The binder covers a patch on a transcriptional repressor from a Gemmatimonadota bacterium, where an exposed helix lies beside a polar stretch bearing arginines.

Target sequence: MDSSTKNNFRRVLAKHGQRYTRQRDVVFSIVSKTAAHPTAEKIYLEARSLLPSISLATVYKNLDTLVSCGLAKRVSHVDGSSRYCCRSDPHHHATCLGCGSVSDIPGTLGAEELSKVHTQARDFTITGYELELNGYCPKCNPSSFS

Starting minibinder, 73 residues: MRVIVRNVDSGQEWRAELLRIVEVGDKWYAILVMEFGDKLVPEIAEIRWDEDENAYAYRDNNGDLLAIRPDLN

The predicted pose of the binder on its target:
């Protein structure tokens, strides 16, 4: 992690009452350097190569901390597992119901789509949304076999 | 026993099951099963009484101080 990224990491942690630790740095670095959406267990196995004494519980606690600070997102998977993502650009995740692969879908919902939700919300004030997409990748798409 | 494990400095909390407390030598250990969503992860914690927290506490792998209290909910 370069020095300007590391300085921002420390600043965001401190803003949320969290100390910088080497263990947090390693966990954050592993998640931020991949486009794959790793599980905590995969992150743990990679972290051990740098920090042999790190425990699985520490990895989970650090991931919870990163999510609470807005430095990472937790992504639901159809198999029930949680996956982790550090991408800063707006995007959503689509899960293949056939094979379980997860794809990044760039962008956000447009104002027109969001205004439809606001119209139906009446007395409820909407401050944000989460979009969970499920479907079929090209290899698993049922219509490609018809 | 159901417990709350709380980071003393940040206030972040986790639910856990305290399975037992054991003495090995002159040290005391809490055997915990931490809950992370639907995942259950064991943790063995060398505990000491913390006077400021009025609770048993331990330092984890990060060096964070974590207090253990009964989960009354």
């Amino acid at each position: 992690m370069d020095s300007s990224t590391k300085n921002n990491f420390r600043r965001v942690l401190a803003k949320h009452g969290q100390r910088y630790t080497r263990q947090r740095d390693v966990v954050f670095s592993i998640v931020s350097k991949t486009a794959a959406h790793p599980t905590a267990e995969k992150i743990y196995l990679e972290a051990r190569s740098l920090l042999p004494s790190i425990s699985l519980a520490t990895v989970y606690k650090n991931l919870d901390t990163l999510v609470s600070c807005g430095l990472a997102k937790r992504v639901s998977h159809v198999d029930g597992s949680s996956r982790y993502c550090c991408r800063s650009d707006p995007h959503h995740h689509a899960t293949c119901l056939g094979c379980g692969s997860v794809s990044d879908i760039p962008g956000t919902l447009g104002a027109e789509e969001l205004s439809k939700v606001h119209t139906q919300a009446r007395d409820f004030t909407i401050t944000g949304y989460e979009l969970e997409l499920n479907g079929y990748c090209p290899k698993c798409n049922p219509s490609s076999f018809s | 026993m159901r417990v709350i494990v709380r980071n003393v400095d940040s206030g972040q909390e986790w639910r856990a099951e305290l399975l037992r407390i054991v003495e090995v030598g002159d040290k005391w250990y809490a055997i915990l099963v931490m809950e992370f969503g639907d995942k259950l992860v064991p943790e063995i914690a060398e505990i000491r009484w913390d006077e400021d927290e009025n609770a048993y506490a331990y330092r984890d792998n990060n060096g964070d101080l974590l207090a253990i209290r009964p989960d009354l909910n």

The binder's strands lie across Ala57, Tyr60 and Lys61 of the target helix, while a loop and the following strand reach toward target Arg19 and Arg24. All structures here are modeled, so every effect on binding is a prediction, not a measurement. Each variant is made from, and compared with, the best design so far, called the template.

## Variant 1: Phe36 and Glu43

The binder receives glutamate in place of Phe36 and aspartate in place of Glu43. Phe36 rests against target Ala57, Tyr60 and Lys61; Glu43 touches that alanine and forms a salt bridge with the lysine.

This variant is predicted to bind far worse, and has no reliable bound arrangement. Exchanging a packed ring for a charge is probably costly, though the shorter acid may contribute.

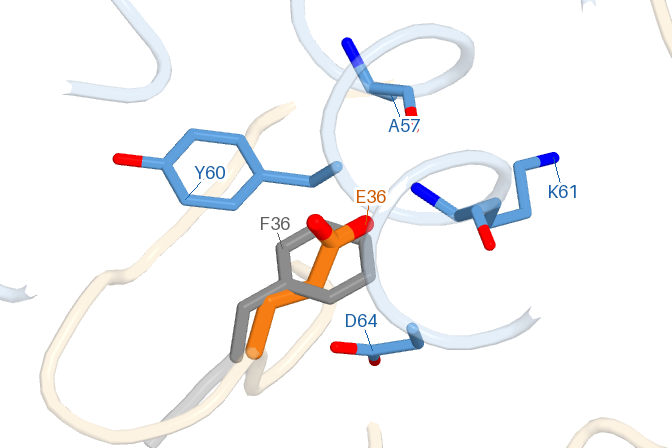
Glutamate (orange) in place of binder Phe36 (gray), overlaid on the template's pose, with target Ala57, Tyr60, Lys61 and Asp64 in blue. Dashes in these pictures mark polar contacts in a single prediction; the discussion ignores those that don't recur across predictions.

## Variant 2: Val41 and Asp64

Glutamate in place of Val41 accompanies methionine in place of binder Asp64. The valine sits against target Leu56, Ala57 and Tyr60, and the aspartate pairs with target Arg19 and Arg24.

The calculation strongly disfavors the pair and cannot place the binder with confidence. Each mutation plausibly mismatches its surroundings, one bringing charge to a nonpolar patch, the other removing it from a charged one.

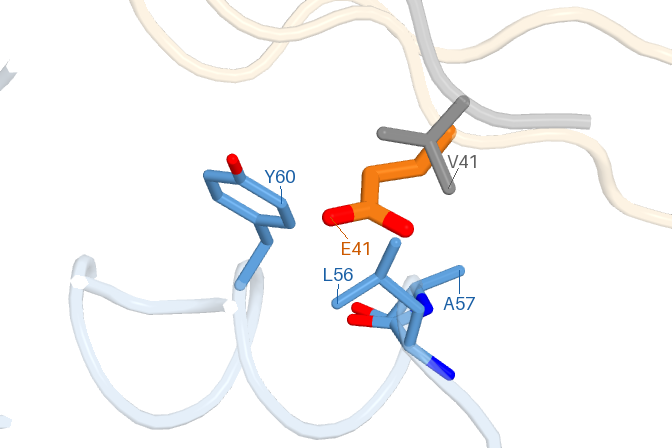
Glutamate in place of binder Val41, overlaid on the template's pose, with target Leu56, Ala57 and Tyr60.

## Variant 3: Glu43 and Gly63

Here the binder has tyrosine in place of Glu43 and aspartate in place of Gly63. Glu43 contacts target Ala57 and Lys61, while the glycine backbone hydrogen-bonds to target Arg19.

The variant comes out ahead in the prediction and becomes the template. Tyr43 lies against target Ser55 and Ala57, and Asp63 keeps the backbone bond. Binder Asn61 gains hydrogen bonds to target Ser55 and Thr58, and binder Asp60 now packs against target Lys61. Ring packing may outweigh the lost salt bridge, or the added charge may suit the nearby arginine.

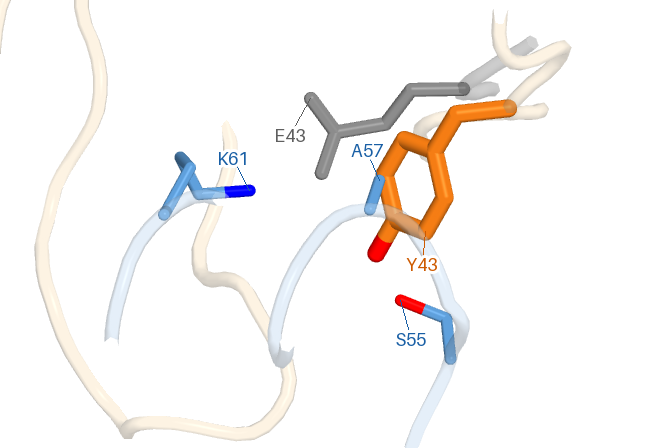
Tyrosine in place of binder Glu43, with target Ser55, Ala57 and Lys61.

## Variant 4: Lys39 and Tyr43

The mutations are leucine in place of Lys39, which leans on target Tyr60, and methionine in place of Tyr43, which covers target Ser55 and Ala57.

Together they are computed to be highly unfavorable, leaving the docking uncertain. Flexible methionine may be a poor substitute for a flat ring, but its effect cannot be separated from leucine's.

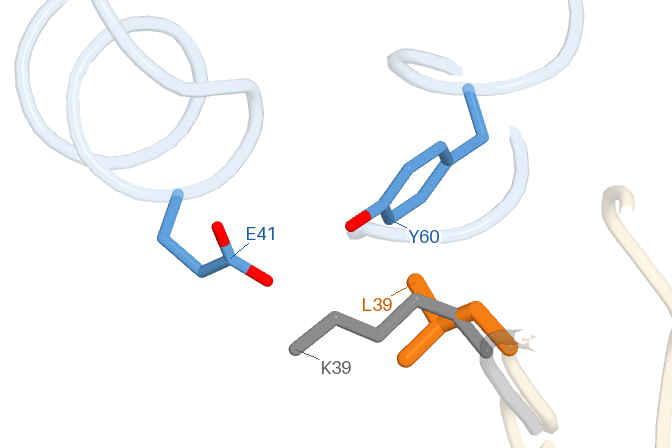
Leucine in place of binder Lys39, with target Glu41 and Tyr60.

## Variant 5: Gln12 and Arg69

This binder carries arginine in place of Gln12 and glutamate in place of Arg69. Gln12 hydrogen-bonds to target Gln18 and Thr65; Arg69 has no consistent partner on the target.

It falls far behind in the prediction, without a dependable complex. Arginine may be unwelcome near an already basic surface, although the charge reversal could also disturb the binder itself.

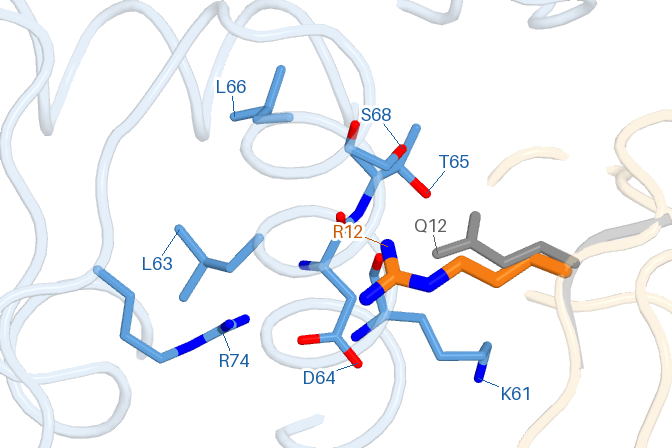
Arginine in place of binder Gln12, overlaid on the template's pose, with target residues including Lys61, Asp64, Thr65 and Ser68.

## Variant 6: Asp9 and Ser10

A binder loop takes threonine in place of both Asp9 and Ser10. The aspartate makes no persistent target contact, and the serine only grazes target Gly17 and Gln18.

Predicted binding is much worse, and no convincing placement emerges. Such slight contacts do not explain the loss; branched side chains might distort the loop.

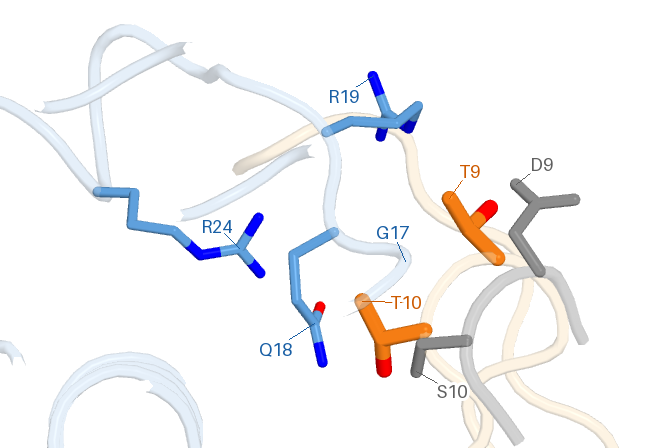
Threonines in place of binder Asp9 and Ser10, overlaid on the template's pose, with target Gly17, Gln18, Arg19 and Arg24.

## Variant 7: Asp60

The sole mutation is lysine in place of binder Asp60, which packs against target Lys61 and forms a salt bridge with it.

The change is strongly disfavored by the calculation, and the binder's position becomes doubtful. Most likely, an attraction has turned into repulsion between lysines.

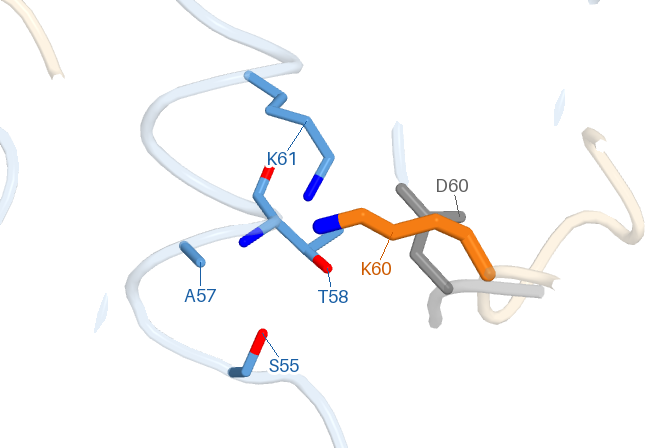
Lysine in place of binder Asp60, overlaid on the template's pose, with target Ser55, Ala57, Thr58 and Lys61.

## Variant 8: Trp14

Next comes glutamine in place of binder Trp14, whose ring lies along target Lys61 and hydrogen-bonds to target Asp64.

The variant is predicted to bind far worse, with no trustworthy bound structure. Since glutamine can also donate a hydrogen bond, the broad, rigid ring is probably what is missed.

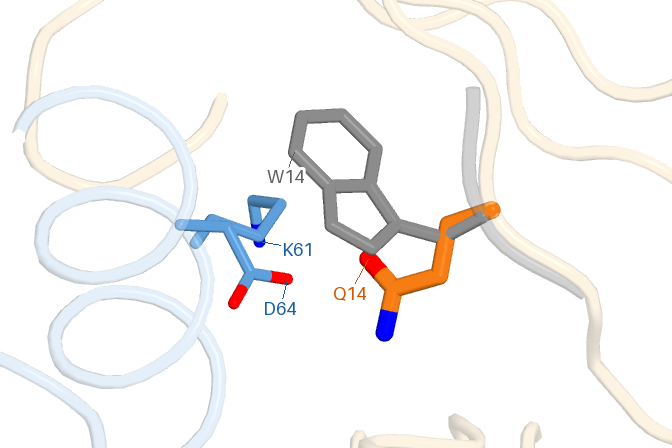
Glutamine in place of binder Trp14, overlaid on the template's pose, with target Lys61 and Asp64.

## Variant 9: Met34 and Asn61

The binder receives tyrosine in place of Met34 and aspartate in place of Asn61. Met34 just brushes target Ala57. Asn61 hydrogen-bonds with target Gln23, Ser53, Ser55 and Thr58, and touches target Ile54.

This pair is favored by the calculation, and both mutations enter the template. Tyr34 packs against target Ala57 and Lys61. That lysine gains a hydrogen bond from binder Tyr58 and keeps its salt bridge to binder Asp60, though their packing is lost. Asp61 retains the asparagine's partners except target Ser53 and Ile54. Fuller coverage of the helix is a plausible cause, but either mutation could be responsible.

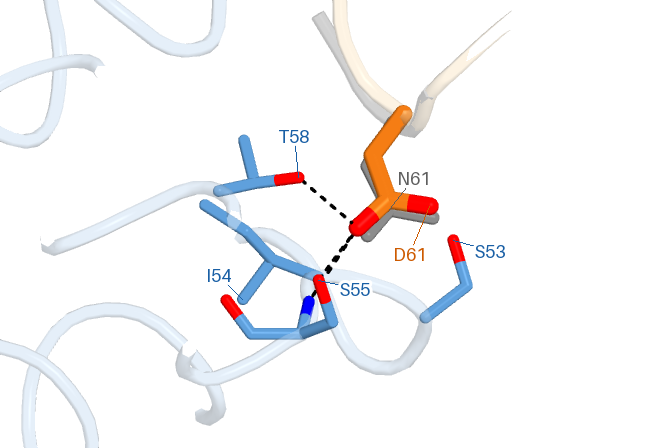
Aspartate in place of binder Asn61, with target Ser53, Ile54, Ser55 and Thr58.

## Variant 10: Phe36 and Val41

Leucine in place of Phe36 is combined with serine in place of Val41. Between them, the original binder residues cover target Leu56, Ala57, Tyr60 and Lys61.

The combination comes out far behind in the prediction, its binding mode unresolved. Both replacements offer less nonpolar surface, which probably leaves the helix poorly covered.

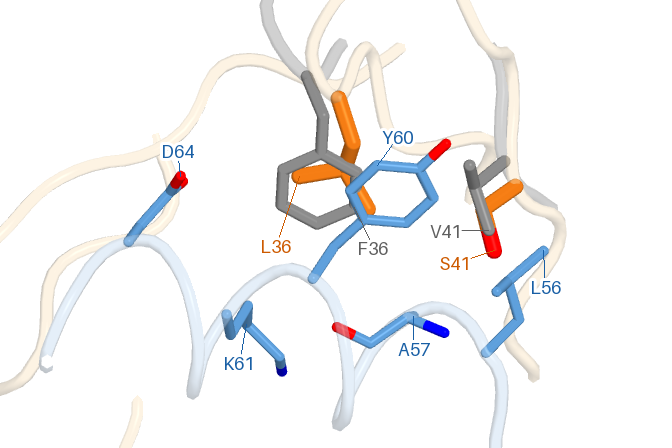
Leucine and serine in place of binder Phe36 and Val41, with target Leu56, Ala57, Tyr60, Lys61 and Asp64.

## Variant 11: Lys39

This variant has arginine in place of binder Lys39, which rests on target Tyr60.

It comes out about level in the prediction, so the template keeps lysine. Arg39 preserves the packing and adds a salt bridge to target Glu41. The new attraction may do little more than repay the cost of displacing water and ordering a long side chain.

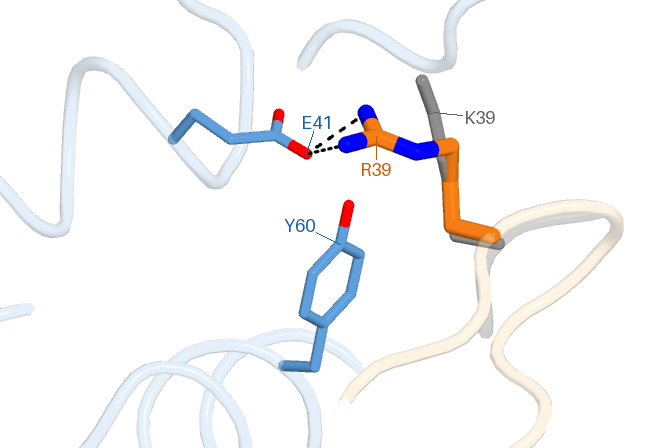
Arginine in place of binder Lys39, with target Glu41 and Tyr60.

## Variant 12: Phe36 and Lys39

Isoleucine in place of Phe36 now joins arginine in place of Lys39. Both original binder residues touch target Tyr60, and the phenylalanine also meets target Ala57 and Lys61.

The result is computed to be very unfavorable, and the binder has no clear seat. Because Arg39 alone is roughly neutral, isoleucine is the likely cause. Nonpolar character seems insufficient here without the ring's reach and shape.

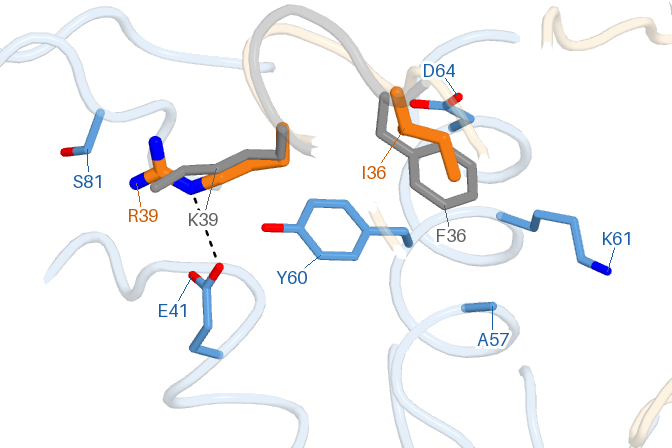
Isoleucine and arginine in place of binder Phe36 and Lys39, with target residues including Glu41, Ala57, Tyr60 and Lys61.

## Variant 13: Ser10 and Trp14

The binder takes glutamine in place of Ser10 and glutamate in place of Trp14. The serine skims target Gly17 and Gln18, while the tryptophan engages target Lys61 and Asp64.

The calculation heavily disfavors this variant and yields no reliable contacts. Losing the ring could suffice, as in variant 8, and glutamate may also repel target Asp64. Glutamine's share is unknown.

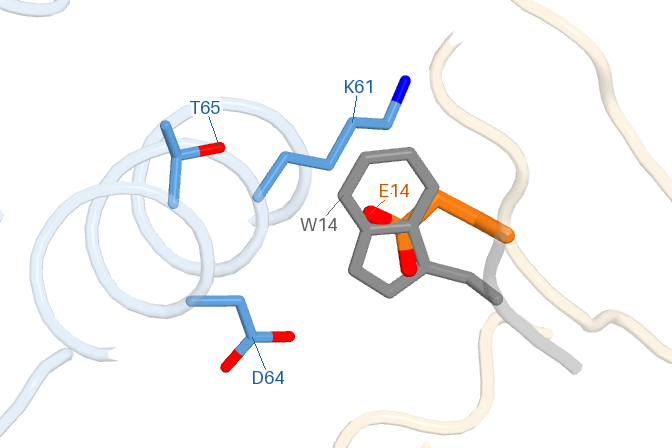
Glutamate in place of binder Trp14, with target Lys61, Asp64 and Thr65.

## Variant 14: Tyr43 and Asp60

The mutations are histidine in place of Tyr43, which lies over target Ser55 and Ala57, and tyrosine in place of Asp60, the salt-bridge partner of target Lys61.

This design is predicted to bind much worse. His43 hydrogen-bonds to target Ser55 and still touches the alanine. Binder Tyr60 hydrogen-bonds to target Arg24 and packs against target Thr58 and Lys61. However, the salt bridge disappears, and binder Asp61 loses its bonds to target Gln23 and Ser55. The new contacts apparently cannot replace that polar network.

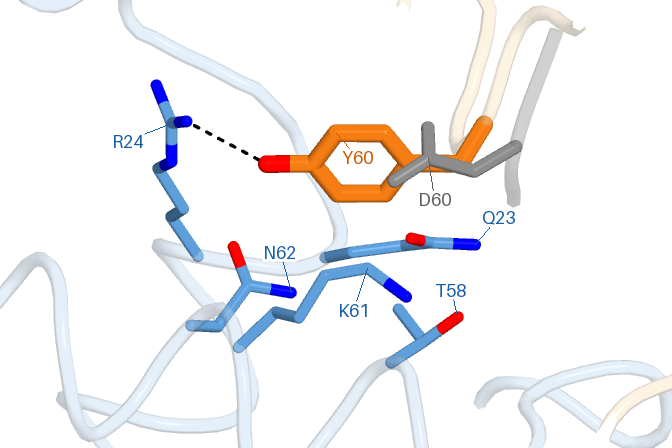
Tyrosine in place of binder Asp60, with target Gln23, Arg24, Thr58, Lys61 and Asn62.

## Variant 15: Gln12

The sole mutation is methionine in place of binder Gln12, which hydrogen-bonds to target Gln18 and Thr65.

It is computed to be favorable and joins the template. Met12 packs against target Asp64 and Thr65. Elsewhere, binder Tyr34 gains a hydrogen bond to target Lys61, and binder Asn62 settles against target Thr58. A flexible, uncharged chain lying along the helix may be worth more than hydrogen bonds that water can also supply.

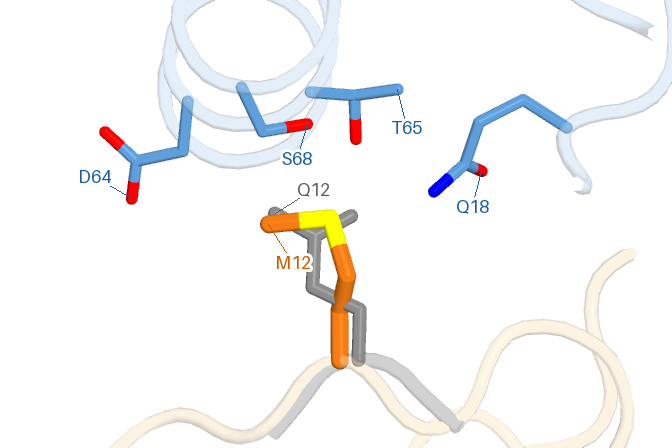
Methionine in place of binder Gln12, with target Gln18, Asp64, Thr65 and Ser68.

## Variant 16: Ser10

Here the binder has valine in place of Ser10, which lightly contacts target Gly17 and Gln18.

The variant comes out behind in the prediction. Val10 packs more fully against those residues, but binder Tyr34 loses its hydrogen bond to target Lys61, and binder Asn62 its packing against target Thr58. Extra bulk in this loop may shift the binder, which would also fit the earlier threonine and glutamine variants.

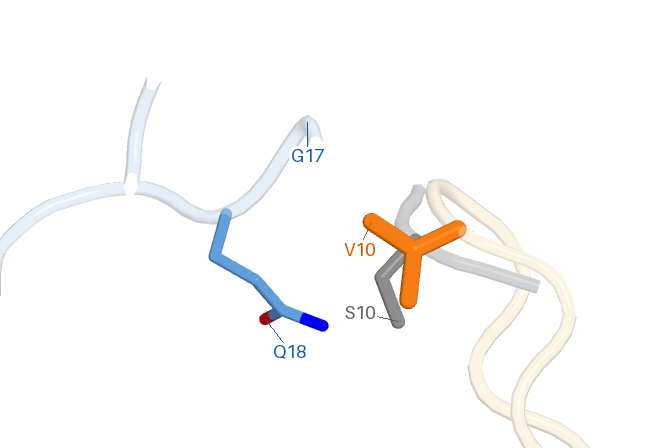
Valine in place of binder Ser10, with target Gly17 and Gln18.

## Variant 17: Phe36 and Asp61

Lysine in place of Phe36 accompanies leucine in place of Asp61. The binder's ring covers target Ala57, Tyr60 and Lys61, and its aspartate hydrogen-bonds to target Gln23, Ser55 and Thr58.

The prediction puts this pair far behind, with no credible docking. Lysine probably brings repulsion near target Lys61, while leucine's side chain cannot form hydrogen bonds. Either could account for the loss.

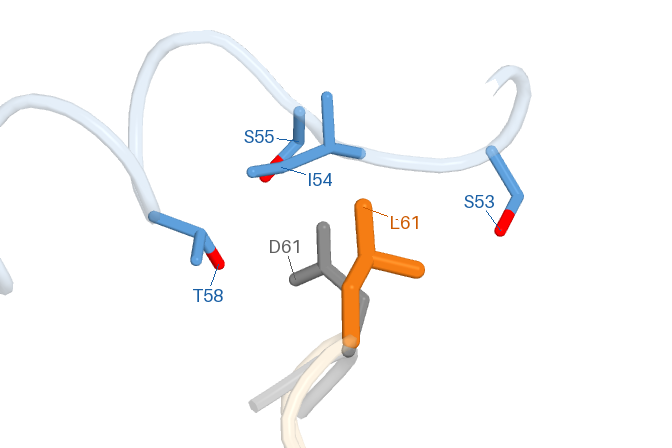
Leucine in place of binder Asp61, overlaid on the template's pose, with target Ser53, Ile54, Ser55 and Thr58.

## Variant 18: Asn62

This variant has tyrosine in place of binder Asn62. The asparagine hydrogen-bonds to the target's Thr21 and Asn62, packs against target Thr21 and Thr58, and holds target Arg19 through its backbone.

The mutation is strongly disfavored by the calculation. Tyr62 keeps the backbone bond, spreads across target Thr21, Gln23, Arg24, Thr58 and Asn62, and bonds to the backbone of target Thr58. Yet the asparagine's side-chain bonds vanish, target Lys61 loses its polar links to binder Tyr34 and Asp60, and binder Asp61 releases the backbone of target Ser55. The ring seems too large to fit without displacing its neighbors.

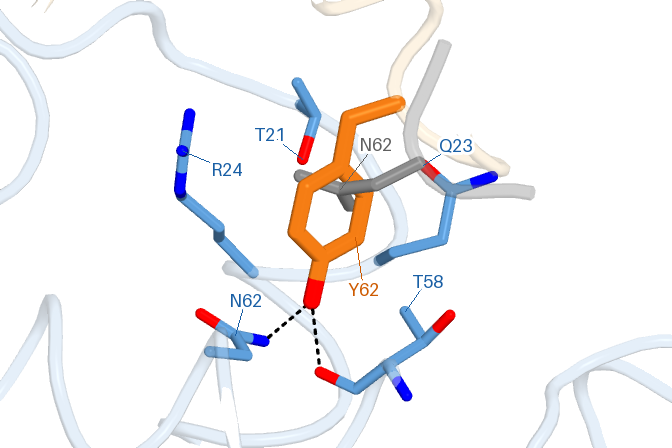
Tyrosine in place of binder Asn62, with target Thr21, Gln23, Arg24, Thr58 and Asn62.

## The resulting design

Variant 15 is the best design overall, carrying Met12, Tyr34, Tyr43, Asp61 and Asp63. It is predicted to bind far better than the starting binder, and its interface is modeled with confidence.

Final sequence: MRVIVRNVDSGMEWRAELLRIVEVGDKWYAILVYEFGDKLVPYIAEIRWDEDENAYAYRDDNDDLLAIRPDLN

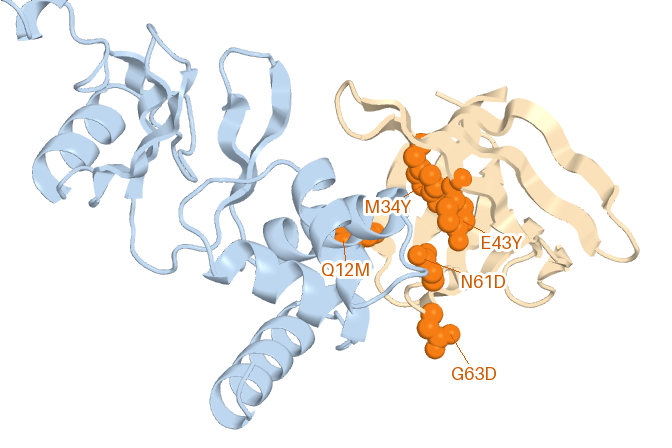
The whole final complex, with the target pale blue, the binder pale orange and side chains that differ from the start as orange spheres.

Over the target helix, the predictions favor broad aromatic and nonpolar coverage. Binder Trp14 and Phe36 have the clearest support as rings, and methionine is preferred to glutamine at position 12. Binder Tyr34, Val41 and Tyr43 complete the surface around target Ala57, although their evidence comes from paired mutations.

Beside that surface, the predictions favor compact polar side chains on the binder: Asp60 to pair with target Lys61, Asp61 to bond with target Ser55 and Thr58, and Asn62 to bond with the target's Thr21 and Asn62. Binder Asp63 and Asp64 supply negative charge near target Arg19 and Arg24, though neither is tested alone.

The calculations argue against shrinking the binder's rings, putting charges at positions 36 or 41, removing the acid at 60, or adding bulk at 10 or 62. An added contact is no guarantee of better predicted binding, especially when it costs the polar links around target Lys61 and Ser55.